Student: We begin with two sequences.

The target, a bacterial RNA-binding S4 domain-containing protein: MVETSGPAIRLDKWLWHARFVKTRGLGADYAERGRVRLNGQPALKAHQNIRIGDVLTLGFGPKPRVVRVLGLGERRGPAPEAQMLYEDITPAG

The starting nanobody: QVQLQESGGGLVQPGGSLRLSCAASGTGYRFLAMGWYRQAPGKERELVASIKSSGKTNYAESVEGRFTISRDNVKNTLYLQMNSLKPEDTAMYYCRDLSYGSWGQGTQVTVSS

Co-folded model of the target and the binder:
Amino acid sequence: MVETSGPAIRLDKWLWHARFVKTRGLGADYAERGRVRLNGQPALKAHQNIRIGDVLTLGFGPKPRVVRVLGLGERRGPAPEAQMLYEDITPAG
Amino acid sequence: QVQLQESGGGLVQPGGSLRLSCAASGTGYRFLAMGWYRQAPGKERELVASIKSSGKTNYAESVEGRFTISRDNVKNTLYLQMNSLKPEDTAMYYCRDLSYGSWGQGTQVTVSS
């Protein structure tokens, strides 16, 4: 893959950084079970790379959420920091 | 690659004000999410204020109502207006591009009683 695509992070790690899952293992499990879509397509691998600007559909909780990746994160920080890694764009309803 | 340069720090009396600036430069730079962090001696860096390209802001409880984050898209500059400064605000303040993880070098703010 040519690096002109910019930096990337593993999906399972990002889900943990952004506090959508309590552990990376759970993030990996959800990804492999088809609970995550990346840009409209199922993400089938825990190590699937994602990049800034990607859109994820997360079928984790009582309602699915749609988020745009704004940052990759260096750590699983406190909730206010983690929330800056994405913009919630879930359709109103 | 993004380069960030903070300025505007200094020594100020309690109750005073300072305005920090963070100039962002680099080929193809796009602002999506940026923030100000601070680090007092012996403590971890903490997020003080952040702003997304949508305009949404967030503030640490300890500074809400006193600090205001803003940006100037023409100058590619992030600002932190700090009012009603307290000695506990003394720290090195860092600008960060939350999208790509870039850090500035920091600017010292010292609030002395």
């Amino acid at each position: 893959m040519v690096e002109t695509s910019g930096p990337a992070i593993r999906l399972d790690k990002w889900l943990w950084h952004a506090r959508f899952v309590k552990t990376r293992g759970l993030g990996a499990d959800y990804a492999e079970r088809g609970r995550v879509r990346l840009n409209g397509q199922p993400a089938l691998k825990a190590h699937q790379n994602i990049r800034i600007g990607d859109v994820l559909t997360l079928g984790f909780g009582p309602k699915p959420r749609v988020v745009r990746v704004l940052g990759l994160g260096e750590r699983r920080g406190p909730a206010p920091e983690a929330q800056m890694l994405y913009e919630d764009i879930t359709p109103a309803g | 690659q993004v380069q960030l340069q903070e300025s505007g720090g200094g020594l100020v009396q309690p109750g005073g004000s300072l305005r920090l600036s963070c100039a962002a430069s680099g080929t193809g730079y796009r602002f999506l999410a940026m923030g100000w962090y601070r680090q007092a001696p012996g403590k971890e860096r903490e997020l003080v204020a952040s702003i997304k390209s949508s305009g949404k802001t967030n503030y640490a409880e300890s500074v809400e109502g006193r600090f205001t984050i803003s940006r100037d898209n023409v100058k590619n500059t992030l600002y932190l207006q700090m009012n009603s400064l307290k000695p506990e605000d003394t720290a090195m303040y860092y600008c960060r591009d939350l999208s790509y993880g870039s850090w500035g070098q920091g600017t010292q703010v010292t609030v002395s009683s």

Where do they meet?

Tutor: The target offers hydrophobic P7, I52, L70 and M84, near acidic E74, E81 and E87. The binder, numbered sequentially, mainly uses CDR2 and CDR3. Every structure and binding effect here is computed, not measured.

Student: Does S99F, in CDR3, enhance binding?

Tutor: No, it reduces predicted binding. S99 hydrogen-bonds to the target's L70 backbone, which a phenyl ring cannot do, and the variant has no reliable pose.

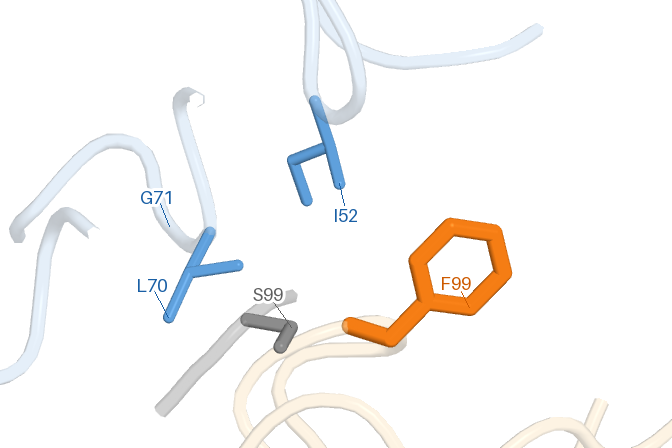
S99F near target I52, L70 and G71, with the old side chain gray, the new orange and target residues blue. In every panel, a dashed line is a polar contact in that particular model; only those that persist from model to model count as bonds in the text.

Student: What is the impact of L32A/A33T, in CDR1?

Tutor: Predicted binding strength decreases sharply. L32 grazes target I52 and L70, and A33 grazes M84. Such light contacts hardly explain why the variant cannot be placed confidently, and neither substitution is isolated.

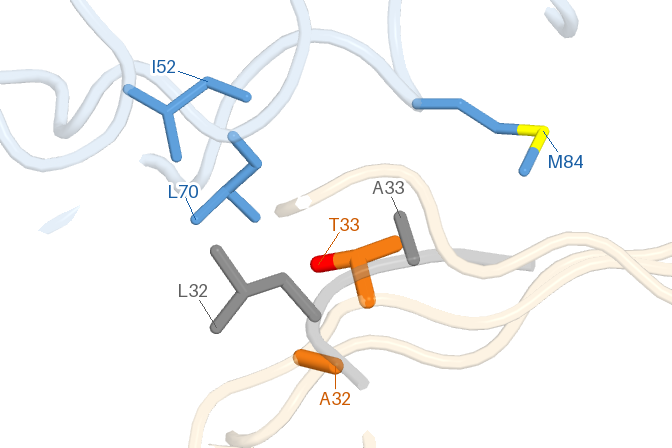
L32A/A33T near target I52, L70 and M84.

Student: How would you categorise L98R, in CDR3?

Tutor: Affinity-reducing, in the prediction. L98 rests against target M84, and with arginine the pose becomes uncertain. A charge probably suits that greasy surface poorly.

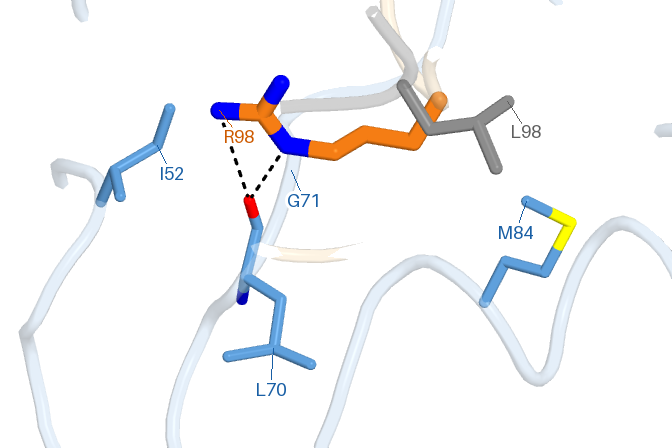
L98R near target I52, L70, G71 and M84.

Student: What happens with K52D, in CDR2?

Tutor: Binding likely goes far down, and no dependable pose emerges. K52 lies against target L70 and M84 and hydrogen-bonds to the backbone of Q83 and Y86. Aspartate lacks both its reach and its hydrogen-bond donor.

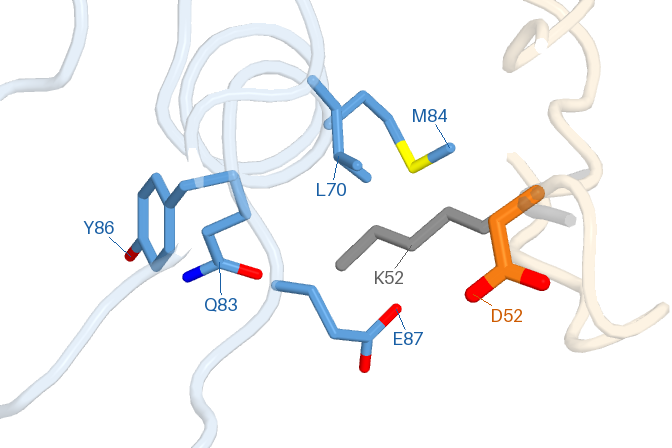
K52D, laid onto the parent's pose, near target L70, Q83, M84, Y86 and E87.

Student: Suppose I introduce S50M/R96N?

Tutor: Predicted binding decreases, with no trustworthy pose. S50, in CDR2, sits against target M84, while R96, in CDR3, forms salt bridges with E74 and E81. Added bulk or lost charge could be responsible.

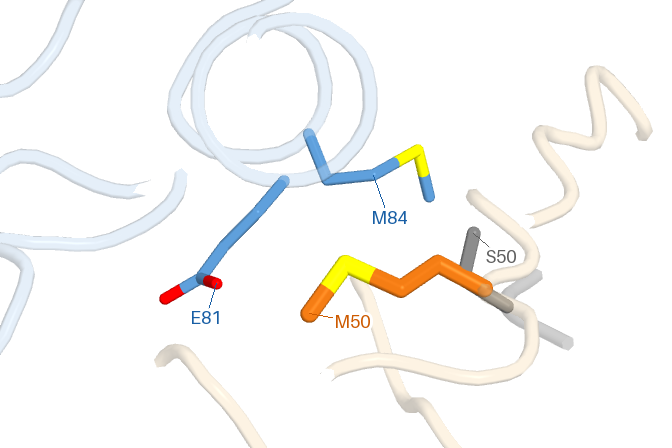
S50M near target E81 and M84.

Student: Does R96Y enhance binding?

Tutor: No, predicted binding is about unaltered, so the parent stays. Tyrosine gives up both salt bridges and only brushes target E74. Binder L98 gains contact with L85, while Y100 loses I52. The bridges seem dispensable here.

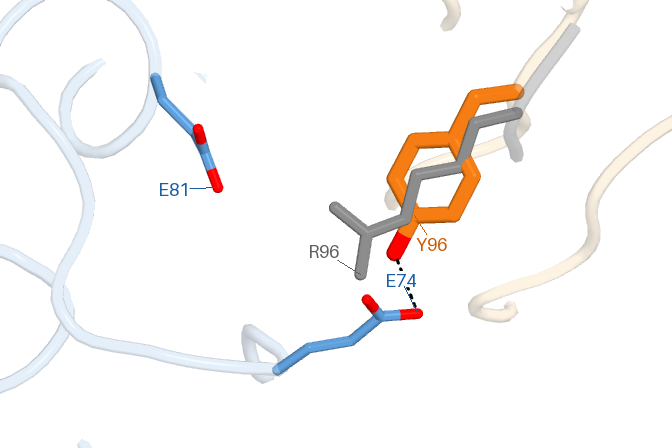
R96Y near target E74 and E81.

Student: What is the impact of S50A?

Tutor: Predicted binding strength increases, making this the parent. Alanine still meets target M84, and shedding a hydroxyl may suit that nonpolar neighbour. Binder L32 now settles against L70, and N58 against P80, hydrogen-bonding to its backbone.

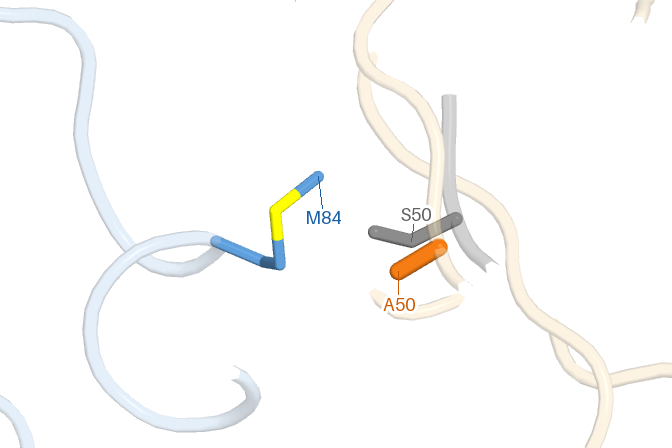
S50A near target M84.

Student: How would you categorise A50T/R96Y?

Tutor: Strongly affinity-reducing, as modelled. T50 still touches target M84, but Y96 loses the E74 salt bridge. Binder N58 leaves P80 and Y37 loses its hydrogen bond to E81, though L98 gains L85. Since R96Y was neutral on the earlier parent, I suspect the branched, polar threonine.

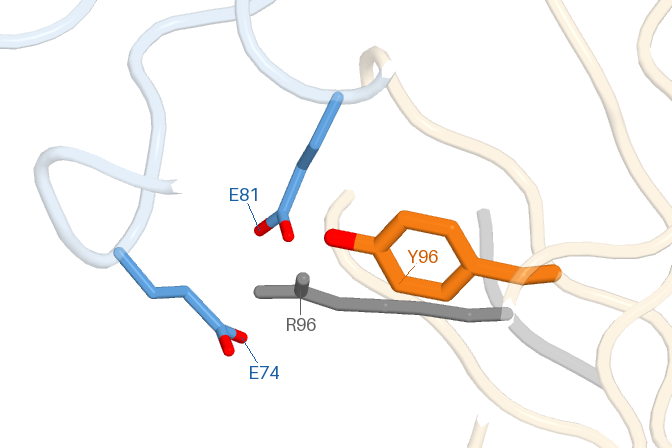
R96Y near target E74 and E81.

Student: What happens with N58K/L98V?

Tutor: Binding likely goes down. In CDR2, K58 keeps asparagine's hydrogen bond to target Q83 but loses P80 and M84. The shorter V98 still reaches M84. Binder L32, Y37 and Y100 each lose a contact too, and either substitution could be the cause.

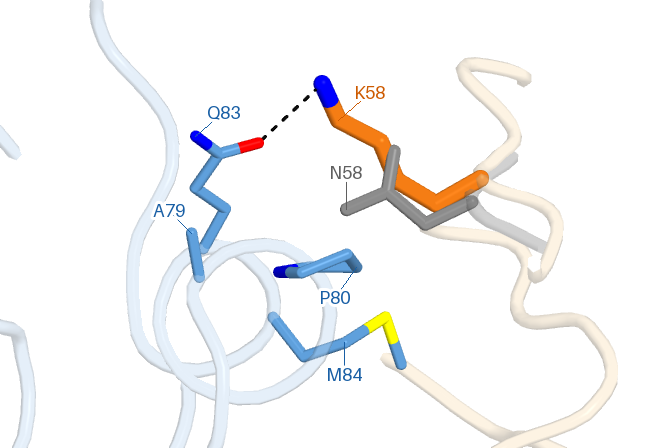
N58K near target A79, P80, Q83 and M84.

Student: And if I introduce A33L?

Tutor: Predicted binding stays about put, and the parent stands. Leucine presses more fully on target M84, but the pose shifts. Binder K52 gains a salt bridge with E87 and S99 meets I52, while framework Y37 and L47 lose their hold on the P80–E81 patch. The changes apparently cancel.

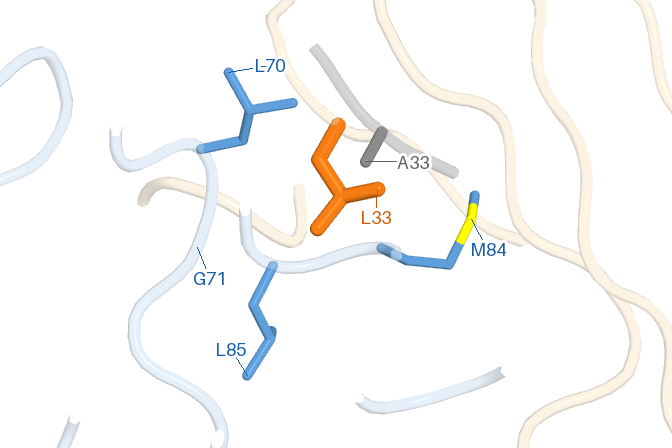
A33L near target L70, G71, M84 and L85.

Student: Does S54N/K56N, in CDR2, enhance binding?

Tutor: No, it reduces predicted binding. N54 retains serine's hydrogen bond to target E87, but N56 forfeits lysine's salt bridge there and merely skims M84. This pair cannot tell us which change matters.

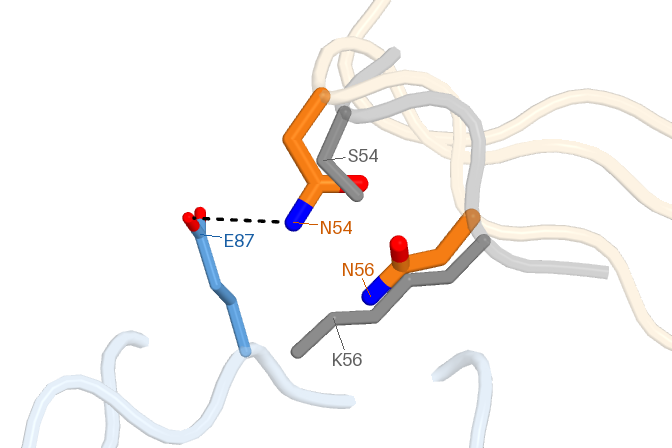
S54N/K56N near target E87.

Student: What is the impact of Y59P/S99G?

Tutor: Predicted binding strength decreases. In CDR2, proline loses Y59's faint contact with target P80. G99 keeps a backbone-to-backbone hydrogen bond with L72 but lacks serine's bond to L70. Binder Y37 and L47 also lose their contacts, though L32 gains I52. Both substitutions could disturb backbone shape.

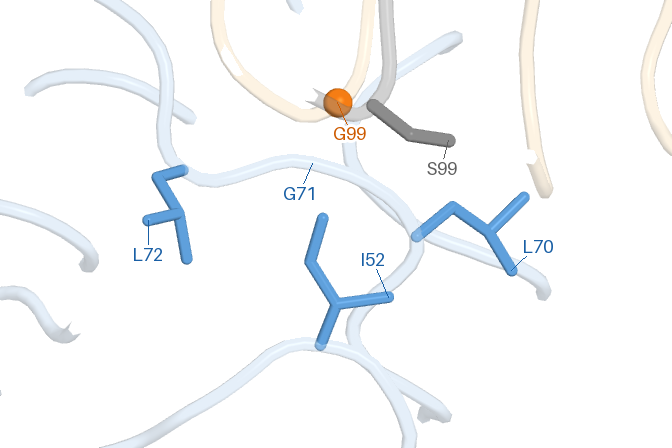
S99G near target I52, L70, G71 and L72.

Student: How would you categorise K52Y?

Tutor: Strongly affinity-reducing, by prediction, with no convincing pose. As with aspartate, a stiff ring probably cannot copy lysine, whose flexible stem lies along target L70 and M84 while its tip bonds to the backbone.

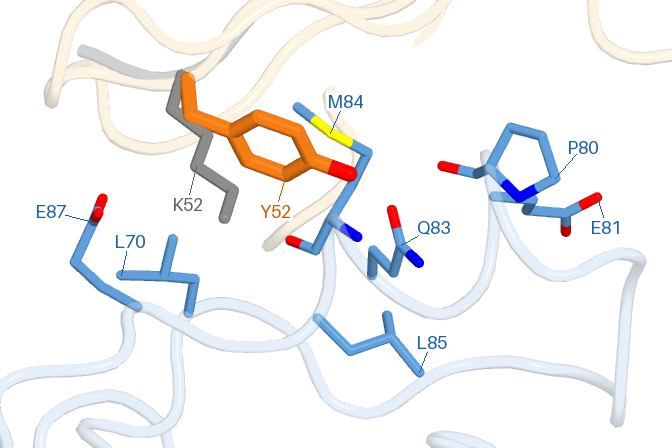
K52Y, laid onto the parent's pose, near target L70, P80, E81, Q83, M84, L85 and E87.

Student: What happens with S99R?

Tutor: Binding likely drops steeply. Arginine touches target I52 but loses the hydrogen bonds to L70 and L72. Binder Y100 leaves P7 and I52, and Y37 leaves E81, although framework E44 and R45 pick up target R75. Serine's small size and hydroxyl appear hard to replace.

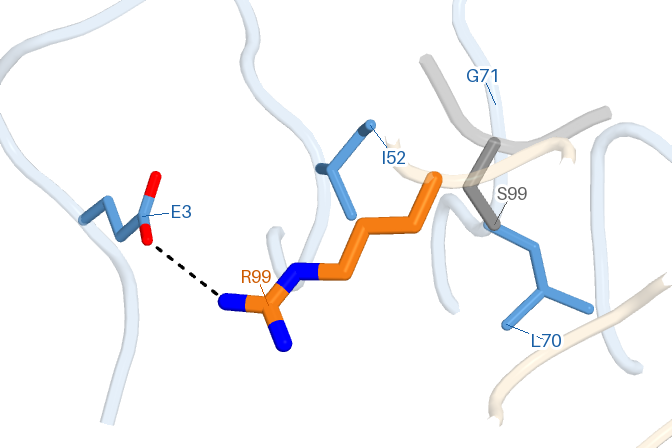
S99R near target E3, I52, L70 and G71.

Student: Suppose I introduce F31I/L32P, in CDR1?

Tutor: Predicted binding increases, and this becomes the parent. Position 31 has no lasting target contact either way, and P32 lies against L70 as leucine did. The contacts don't explain the gain; proline may stiffen the loop, but neither substitution is isolated.

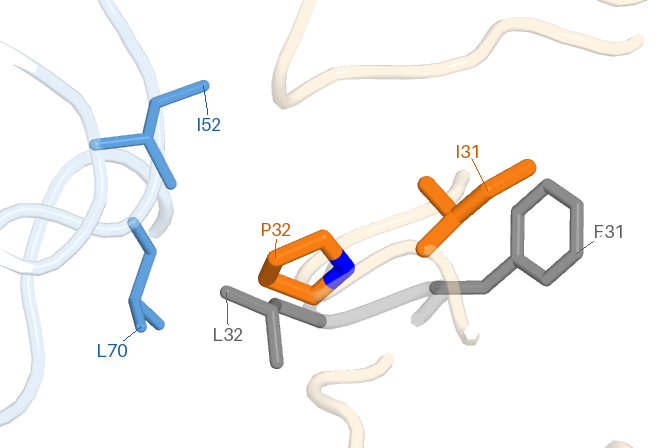
F31I/L32P near target I52 and L70.

Student: Does A50F/S99R enhance binding?

Tutor: No, it greatly reduces predicted binding and leaves the pose unresolved. A50 fits against target M84, where a ring may be too large. But S99R alone already cost the bonds to L70 and L72, so phenylalanine's share is unknown.

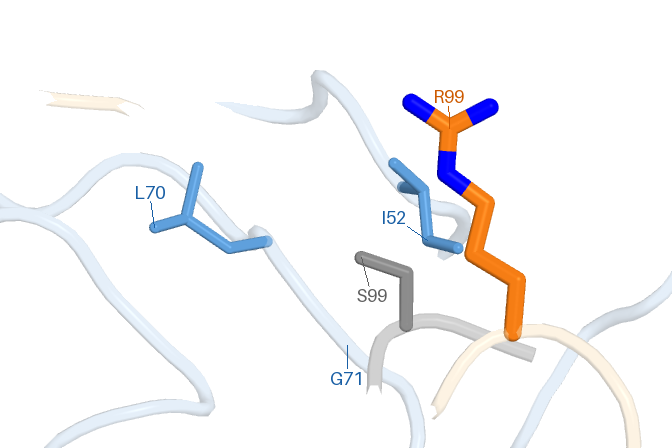
S99R, laid onto the parent's pose, near target I52, L70 and G71.

Student: What is the impact of K56S?

Tutor: Predicted binding strength is essentially unaffected, so K56 stays. Serine loses the packing and salt bridge with target E87 and only grazes M84. That bridge seems optional, which cautions against blaming its loss for S54N/K56N.

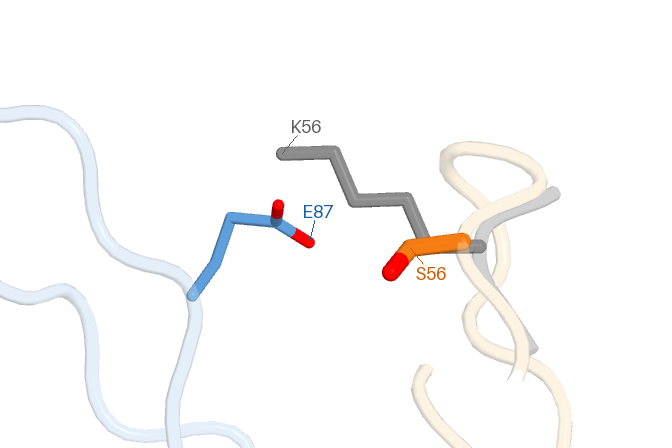
K56S near target E87.

Student: How would you categorise S53I/N58Y, in CDR2?

Tutor: Affinity-enhancing, in the prediction, and both are kept. Position 53 makes no persistent target contact before or after. Y58 gives up asparagine's hydrogen bonds and its M84 contact but still lies against target P80. Aromatic rings often pair well with proline, though I53 could contribute indirectly.

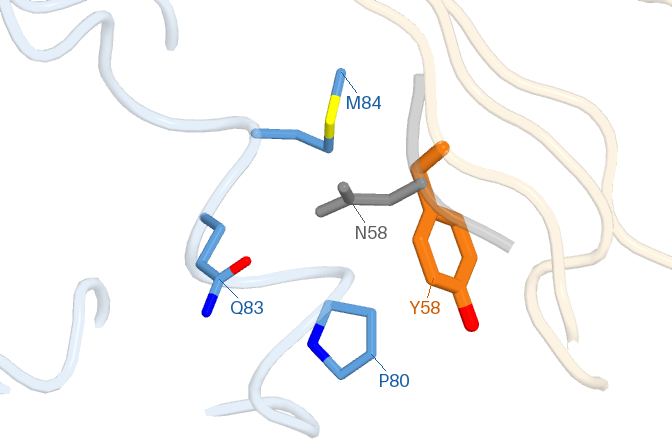
N58Y near target P80, Q83 and M84.

Student: Which design is best overall?

Tutor: That last one, carrying F31I/L32P/S50A/S53I/N58Y. It has a confident modelled interface and is predicted to bind far better than the start.

Its sequence is: QVQLQESGGGLVQPGGSLRLSCAASGTGYRIPAMGWYRQAPGKERELVAAIKISGKTYYAESVEGRFTISRDNVKNTLYLQMNSLKPEDTAMYYCRDLSYGSWGQGTQVTVSS

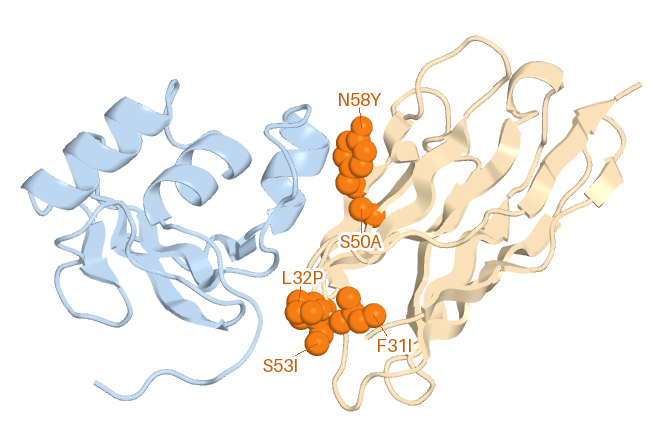
The final complex, with the target pale blue, the binder pale orange and side chains differing from the start as orange spheres.

Student: So what does this target want from a binder?

Tutor: The predictions favor nonpolar cover for target M84, from a small A50 and from L98, plus two polar anchors on the target's backbone: the long K52 reaching Q83 and Y86, and the small S99 bonding to L70 and L72.

Around these, the best design sets P32 against target L70, Y58 and L47 against P80, and Y100 against P7, I52 and L72, while Y37 and S54 hydrogen-bond to E81 and E87. P32 and Y58 each arrived with a partner substitution, so their individual value is uncertain.

The salt bridges from R96 and K56 look individually negotiable. The predictions argue against replacing K52 or S99, putting a charge at 98 and, more tentatively, anything larger than alanine at 50.